The nanobody covers a surface of Salmonella enterica cell division protein FtsQ where the edge of a β-strand runs beside a helical stretch. All structures and binding effects described here are inferred by computation, not measured.

FtsQ sequence: MLYGPEGSASEVLQGYREMGQVLAKDKFTLKEAAMTARRSWQLTLNNGIKLNLGRGDTMKRLARFVELYPVLQQQAANRWQTD

Starting nanobody: QVQLVESGGGLVQAGGSLRLSCAVSGRTFGILAVGWFRQAPGKEREFVATITWIGGNTLYADSVKGRFTISRDTAKNMVFLQMNSLKIEDTALYYCAVREGLTINYNDEYRDTIYWGQGTQVTVSS

Computed backbone of the complex, before any changes:
Amino acid sequence: MLYGPEGSASEVLQGYREMGQVLAKDKFTLKEAAMTARRSWQLTLNNGIKLNLGRGDTMKRLARFVELYPVLQQQAANRWQTD
Amino acid sequence: QVQLVESGGGLVQAGGSLRLSCAVSGRTFGILAVGWFRQAPGKEREFVATITWIGGNTLYADSVKGRFTISRDTAKNMVFLQMNSLKIEDTALYYCAVREGLTINYNDEYRDTIYWGQGTQVTVSS
Repeated sequence: MLYGPEGSASEVLQGYREMGQVLAKDKFTLKEAAMTARRSWQLTLNNGIKLNLGRGDTMKRLARFVELYPVLQQQAANRWQTD
Repeated sequence: QVQLVESGGGLVQAGGSLRLSCAVSGRTFGILAVGWFRQAPGKEREFVATITWIGGNTLYADSVKGRFTISRDTAKNMVFLQMNSLKIEDTALYYCAVREGLTINYNDEYRDTIYWGQGTQVTVSS
């Protein structure tokens, strides 16, 4: 599912393809991509993760998510014992 | 909402084996890690094993290392606990649990939510 303001279909599709390629390198799959009139992006992955990338530097922020996600998983697993 | 349903519990003789399953259903926003816990009567609930969802990294309680194996099937949203060489002290109600992230922002703190199953009874007899 792709969402954007009226007349933005081409821009949303281009963003979807670029972000999808970055995510696919680390086995993530896009389910939804939404862009607002202000060009703020929100992604939903097939595993249910929602990424609020905001506007500006969206590809840099996406790459940061891909780097941090394994760390977040390990931290969650480690936190079982501190609960 | 996320629902967890455990199965595979039962009565088994010491030295025997059981395989527990946990089905994860409902709307999820990002499973980070899944764990198995157990609680014997009169004792506090204790950690048994965990696995990271995508990476598959495992951690075990010392009391079960070498005997229990956690695994998951990310395509089917299933988690398993293979229990071998069962001892009487393994008798407990076994719970699966999921840590799930709701939303990850580029600049925001991350929070997980823990969902628990109802438990499946494992009874080890001599």

Initially, the nanobody's CDR3 loop pairs with the backbone of FtsQ Lys50 and Asn52, CDR1 and CDR2 meet the helix around FtsQ Gln73, and nanobody Phe37 and Phe47 lie against FtsQ Trp80. Each trial modifies the parent, the best design so far. Replaced residues always belong to the nanobody, and their contact partners to FtsQ.

Trial 1 combines Thr50Arg, Ala97Val and Asn105Arg. Thr50 and Ala97 touch FtsQ Trp80, and Asn105 hydrogen-bonds to Asn52. The variant underperforms in silico. It cannot be placed reliably, perhaps because larger side chains crowd the tryptophan.

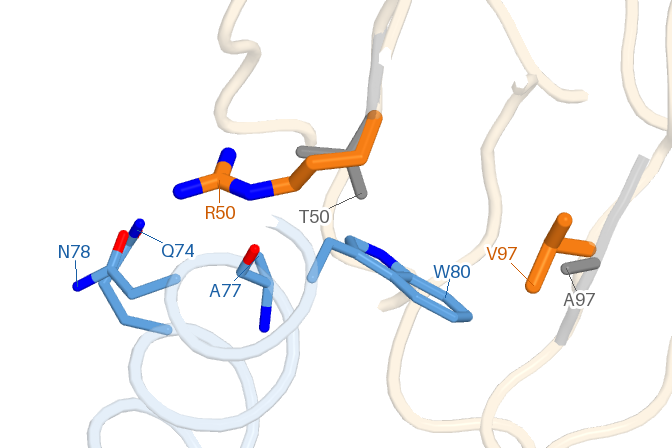
Thr50Arg and Ala97Val overlaid on the parent's pose near FtsQ Ala77 and Trp80, with old side chains gray, new ones orange and target residues blue. Only one of the repeated predictions is pictured each time, with dashes for its possible hydrogen bonds; the discussion ignores those that don't recur across predictions.

Trial 2 makes Gly55Phe, Ile104Leu and Tyr106Thr. Gly55 grazes FtsQ Gln73, while Ile104 and Tyr106 pair with the strand. The calculation finds little difference, and the parent stays. Phe55 gains contact with Pro70 and Gln73, possibly offsetting the backbone bonds lost at both CDR3 positions.

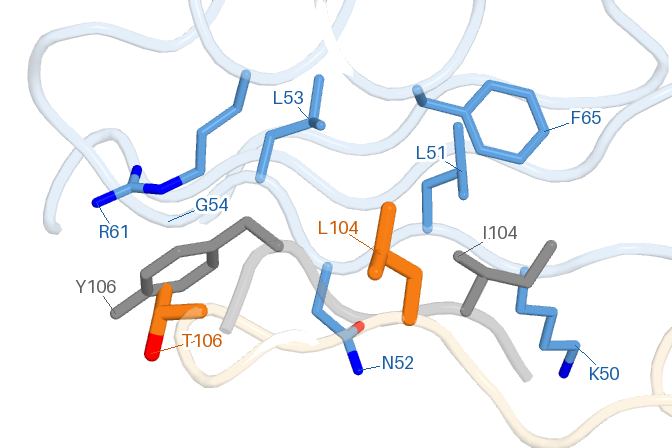
Ile104Leu and Tyr106Thr beside FtsQ Leu51, Asn52 and Arg61.

In trial 3, Leu59Ile, Val98Ala and Thr103Ile alter residues that only brush FtsQ, near Gln81, Trp80 and Lys50 respectively. The set is disfavored by the calculation. No dependable binding geometry emerges, which such marginal contacts do not explain.

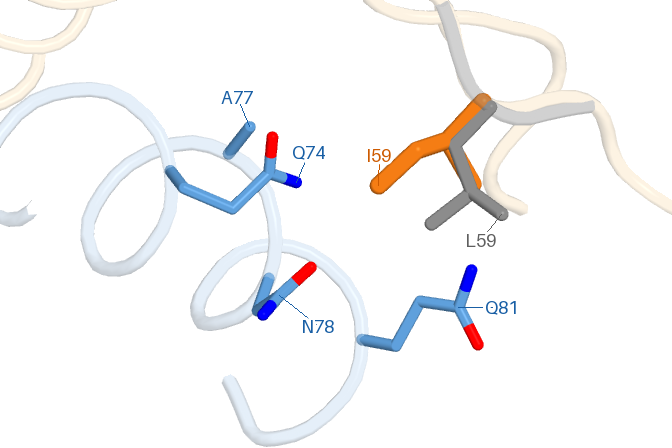
Leu59Ile overlaid on the parent's pose near FtsQ Asn78 and Gln81.

Trial 4 pairs Gly30Lys with Ile31Val, where the nanobody backbone hydrogen-bonds to FtsQ Asn47 and Tyr69. The pair underperforms in silico. Its placement is uncertain; the loop may need glycine's conformational freedom.

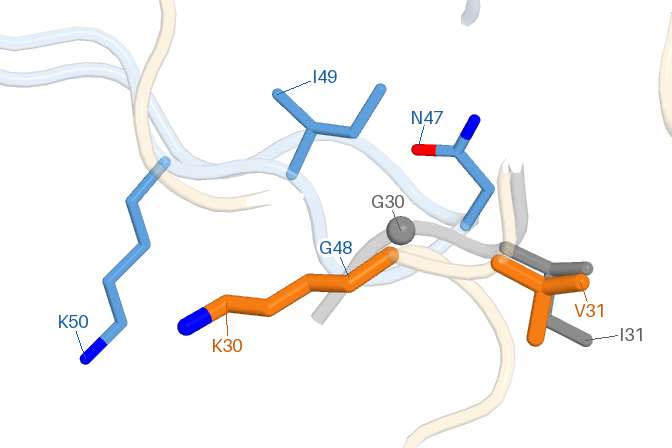
Gly30Lys and Ile31Val overlaid on the parent's pose near FtsQ Asn47 and Ile49.

Trial 5 introduces Ala97Ser, Arg99His and Tyr106Phe. Ala97 and Arg99 flank FtsQ Trp80, Arg99 forms a salt bridge with Asp83, and Tyr106 lies against Leu53 and Arg61. The calculation disfavors the variant. Its contacts cannot be assigned, though a shorter, mostly neutral histidine may substitute poorly for arginine.

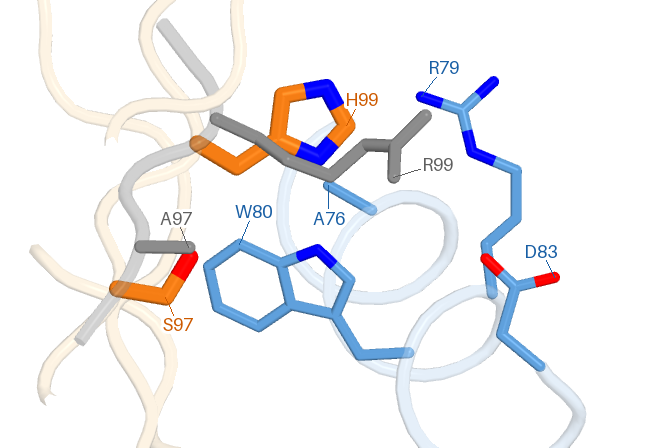
Arg99His and Ala97Ser near FtsQ Trp80 and Asp83.

Trial 6 makes Leu59Phe and Leu102Phe, at leucines that skim FtsQ Gln81 and Lys50 respectively. Computed performance is about level, so neither is kept. Phe59 rests on Gln81, and Phe102 reaches Leu72 and pairs with the Lys50 backbone, so added contact need not bring a predicted gain.

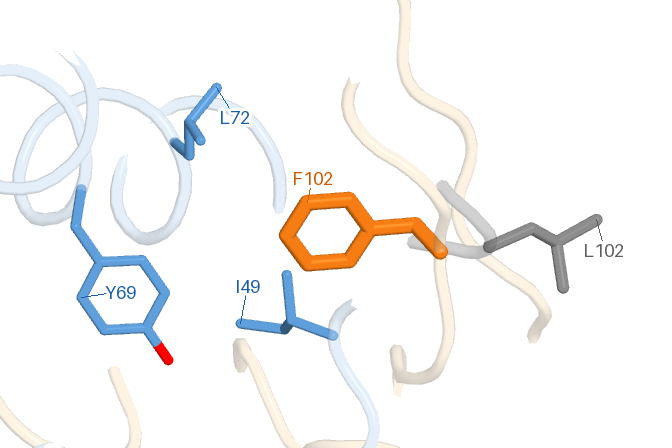
Leu102Phe near FtsQ Ile49, Tyr69 and Leu72.

In trial 7, Ala97Pro and Ile114Glu change neighbors of FtsQ Trp80. The variant outperforms the parent in silico and takes its place. Both new residues touch the ring, and Glu114 hydrogen-bonds to it as nanobody Thr50 lets go. Nanobody Leu102 gains a backbone bond to Lys50, while Arg99 loses its salt bridge. Proline may stiffen the base of CDR3 and glutamate may suit the indole NH, but their effects are not separated.

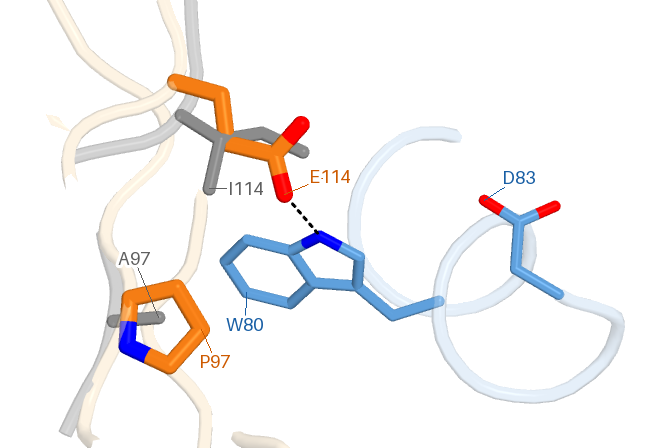
Ile114Glu and Ala97Pro near FtsQ Trp80 and Asp83.

Trial 8 applies Ala33Asp and Thr50Ile to residues resting on FtsQ Ala77. They are strongly disfavored by the calculation. No clear complex results, plausibly because this close approach to the helix leaves little room for charge or bulk.

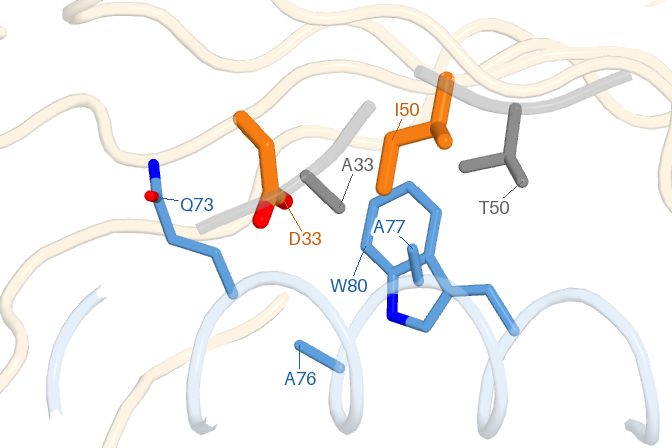
Ala33Asp and Thr50Ile near FtsQ Ala76, Ala77 and Trp80.

Trial 9 combines Asp108Glu, Tyr110Val and Glu114Phe. The old residues respectively form a salt bridge with FtsQ Arg64, cover Leu72 and hydrogen-bond to Trp80. This combination underperforms in silico. The Arg64 and Leu72 contacts survive, but Phe114 leaves Trp80, a likely contributor.

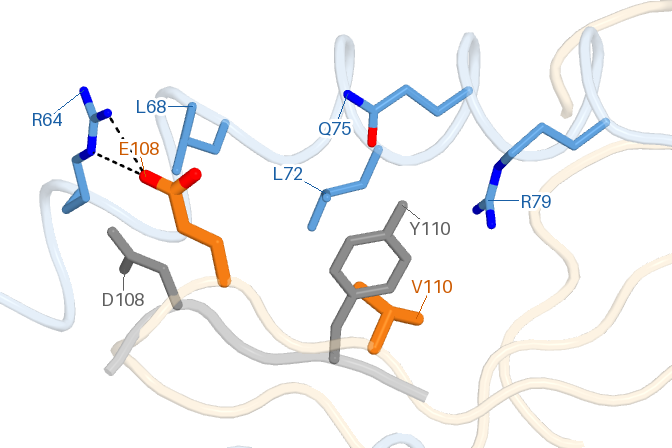
Asp108Glu and Tyr110Val near FtsQ Arg64, Leu68 and Leu72.

Trial 10 makes Ala33Thr, Ile54Phe and Leu102Glu. Ala33 touches FtsQ Ala77, Ile54 meets Tyr69 and Gln73, and Leu102 sits among Ile49, Tyr69 and Leu72. The calculation favors the parent. Thr33 adds contact with Ala76 and Trp80, and Phe54 with Lys27, but Glu102 disengages, suggesting that the hydrophobic patch rejects a carboxylate.

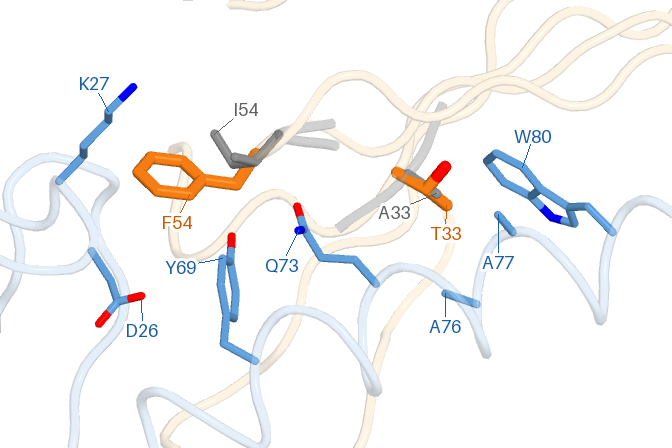
Ala33Thr and Ile54Phe near FtsQ Lys27, Tyr69 and Ala77.

Trial 11 brings together Gly30Lys, Ile54Leu and Pro97Ala, at residues contacting FtsQ Asn47, Gln73 and Trp80 respectively. The variant underperforms by a wide margin in silico. As with Gly30Lys earlier, its orientation is unresolved, although the other replacements may share the blame.

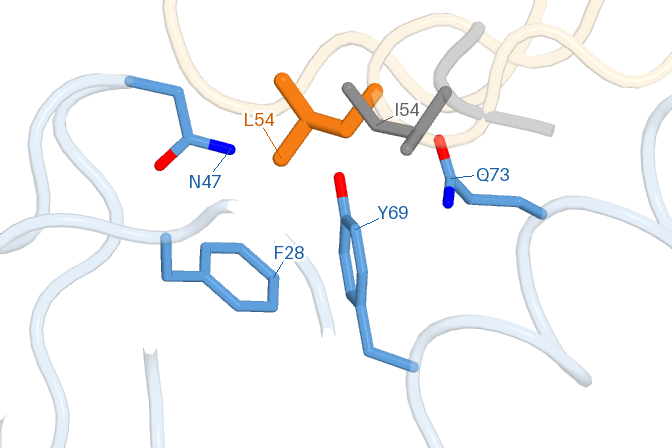
Ile54Leu near FtsQ Tyr69 and Gln73.

Trial 12 introduces Pro97Ala, Thr103Ser and Ile104Val. Pro97 touches FtsQ Trp80, Thr103 meets Lys50, and Ile104 reaches Leu51, Phe65 and Leu72. The calculation disfavors the set. Ala97 retains Trp80, but Ser103 only brushes Lys50, and Val104 gives up Leu51 and Leu72. Thinner packing or a looser loop could be responsible.

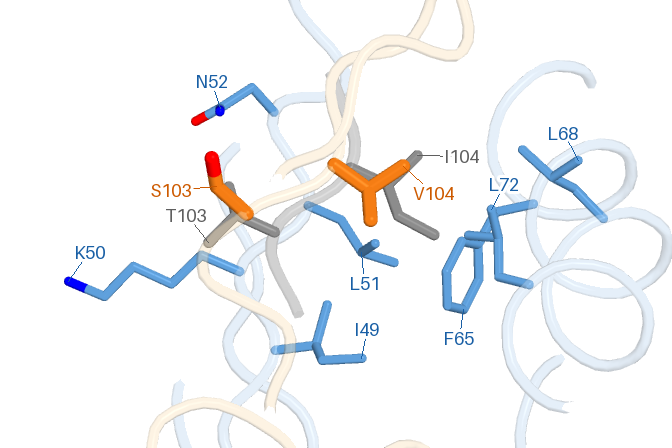
Ile104Val and Thr103Ser near FtsQ Lys50, Leu51 and Phe65.

Trial 13 pairs Ile31Arg with Leu32Tyr. The Ile31 backbone bonds to FtsQ Tyr69, and Leu32 nestles among Tyr69, Leu72, Gln73 and Ala76. In silico, the pair underperforms badly. No trustworthy arrangement is found; added charge or a hydroxyl may fit poorly against this largely nonpolar face.

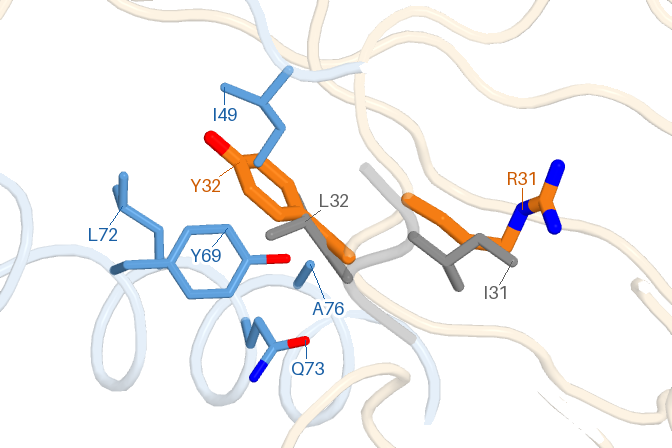
Leu32Tyr and Ile31Arg near FtsQ Tyr69, Leu72 and Ala76.

Trial 14 makes Ile54Ser, Gly101Val and Asp112Glu. Ile54 lies against FtsQ Tyr69 and Gln73, whereas Gly101 and Asp112 lack stable partners in this parent. The variant is strongly favored by the calculation and becomes the parent. Ser54 keeps the backbone bond to Gln73 and adds a side-chain hydrogen bond, Val101 meets Ile49, and Glu112 forms a salt bridge with Arg79, probably helped by its longer reach. Any of these matches may contribute.

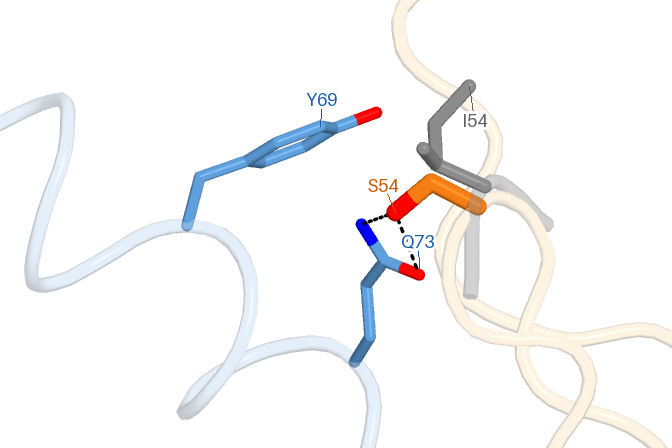
Ile54Ser beside FtsQ Tyr69 and Gln73.

Trial 15 combines Gly55Ala, Leu102Ser and Arg111Asp. Gly55 grazes FtsQ Gln73, Leu102 now only pairs with the Lys50 backbone, and Arg111 has no lasting partner. The variant outperforms in silico, and all three replacements are carried forward. The contacts are unchanged and do not explain the gain; loop conformation or overall charge might.

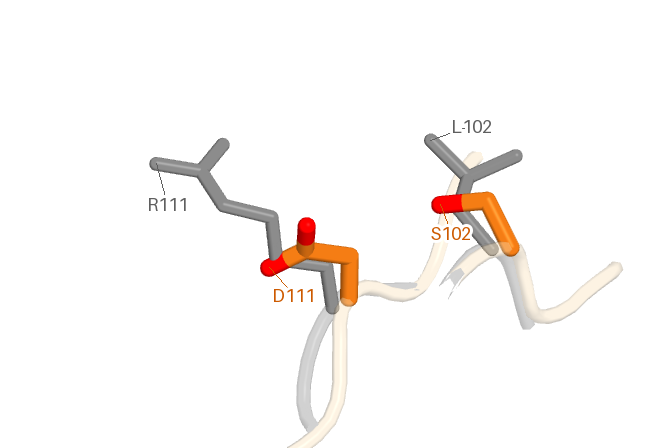
Leu102Ser and Arg111Asp, with no FtsQ residue close enough to be drawn.

Trial 16 introduces Leu59Arg, Tyr110Leu and Glu112Asn. Leu59 touches FtsQ Ala77, Asn78 and Gln81, Tyr110 covers Leu72, and Glu112 pairs with Arg79. The calculation heavily disfavors the result. Arg59 hydrogen-bonds to Asn78 and Gln81, and Leu110 retains Leu72, but neutral Asn112 forfeits the salt bridge, a plausible cost.

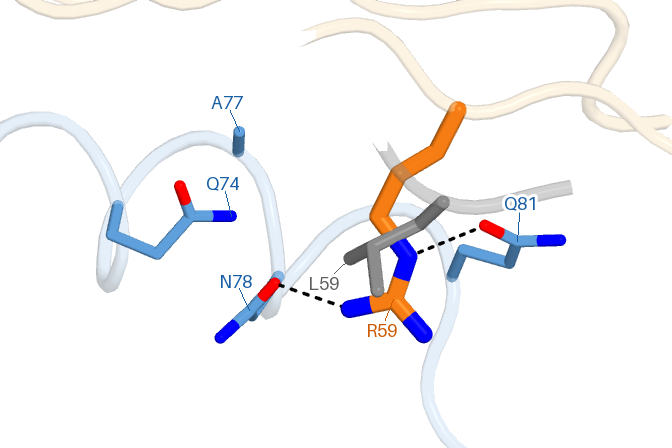
Leu59Arg near FtsQ Ala77, Asn78 and Gln81.

In trial 17, Phe29Gln and Leu32Phe alter residues lying on FtsQ Gly48 and the helical face around Leu72, respectively. The variant roughly ties in silico and is not adopted. Gln29 makes only glancing contact, while Phe32 keeps all of leucine's partners, suggesting that a nonpolar ring fits here.

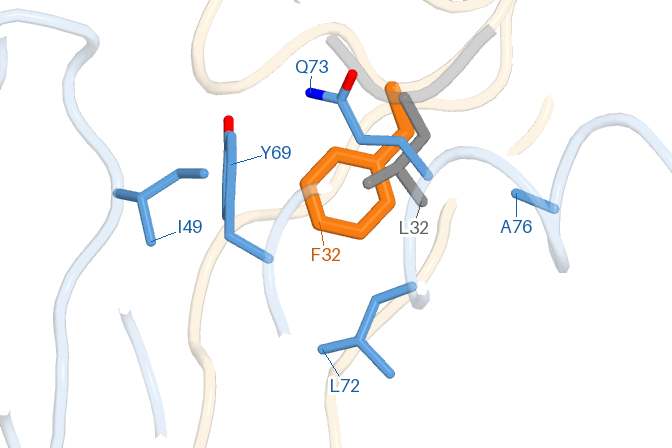
Leu32Phe near FtsQ Tyr69, Leu72, Gln73 and Ala76.

Trial 18 makes Leu32Asn, Thr103Trp and Glu114Ala. Leu32 occupies that same helical face, Thr103 skims the FtsQ strand, and Glu114 rests on Trp80. The variant greatly underperforms in silico. Trp103 reaches Phe65 and Leu72, but Asn32 keeps only Gln73 and Ala114 scarcely meets Trp80, so lost packing is a likely cause.

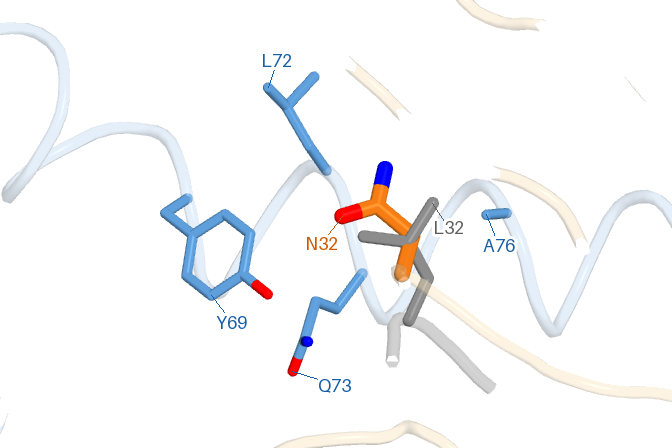
Leu32Asn near FtsQ Tyr69, Leu72, Gln73 and Ala76.

The best design overall comes from trial 15 and far outperforms the starting nanobody in silico, with a confidently predicted interface. It carries Ile54Ser, Gly55Ala, Ala97Pro, Gly101Val, Leu102Ser, Arg111Asp, Asp112Glu and Ile114Glu.

Final nanobody: QVQLVESGGGLVQAGGSLRLSCAVSGRTFGILAVGWFRQAPGKEREFVATITWSAGNTLYADSVKGRFTISRDTAKNMVFLQMNSLKIEDTALYYCPVREVSTINYNDEYDETEYWGQGTQVTVSS

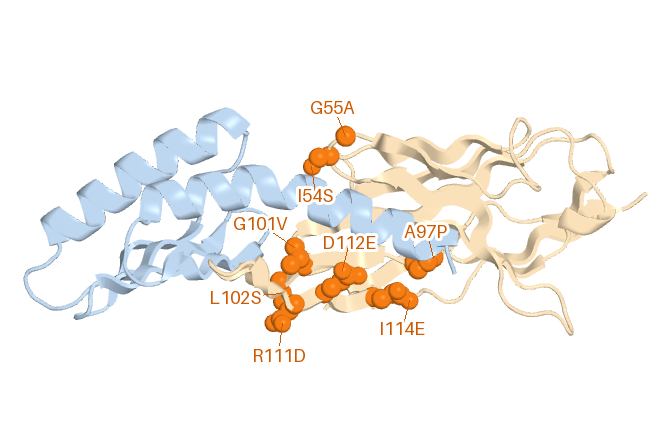
The final complex, with FtsQ pale blue, the nanobody pale orange and side chains that differ from the start as orange spheres.

The predictions favor a binder that engages both strand and helix, although grouped replacements leave each position's preference tentative. Around FtsQ Trp80, they favor nanobody Phe37, Phe47, Pro97, Arg99 and Glu114, with small, uncharged residues at binder positions 33 and 50 facing Ala77. Along the helix, binder position 32 suits leucine or phenylalanine, and position 54 a small polar side chain that bonds to FtsQ Gln73. Beside the strand, the favored CDR3 pairs through the backbones of residues 102, 104 and 106, and sets hydrophobic Val101 and Ile104 against FtsQ Ile49. Acidic residues at binder positions 108 and 112 complement FtsQ Arg64 and Arg79. The predictions disfavor designs that put lysine at binder position 30, polar groups at 32, or charge or bulk at 33 and 50, as well as those that give up Pro97, Glu112 or Glu114.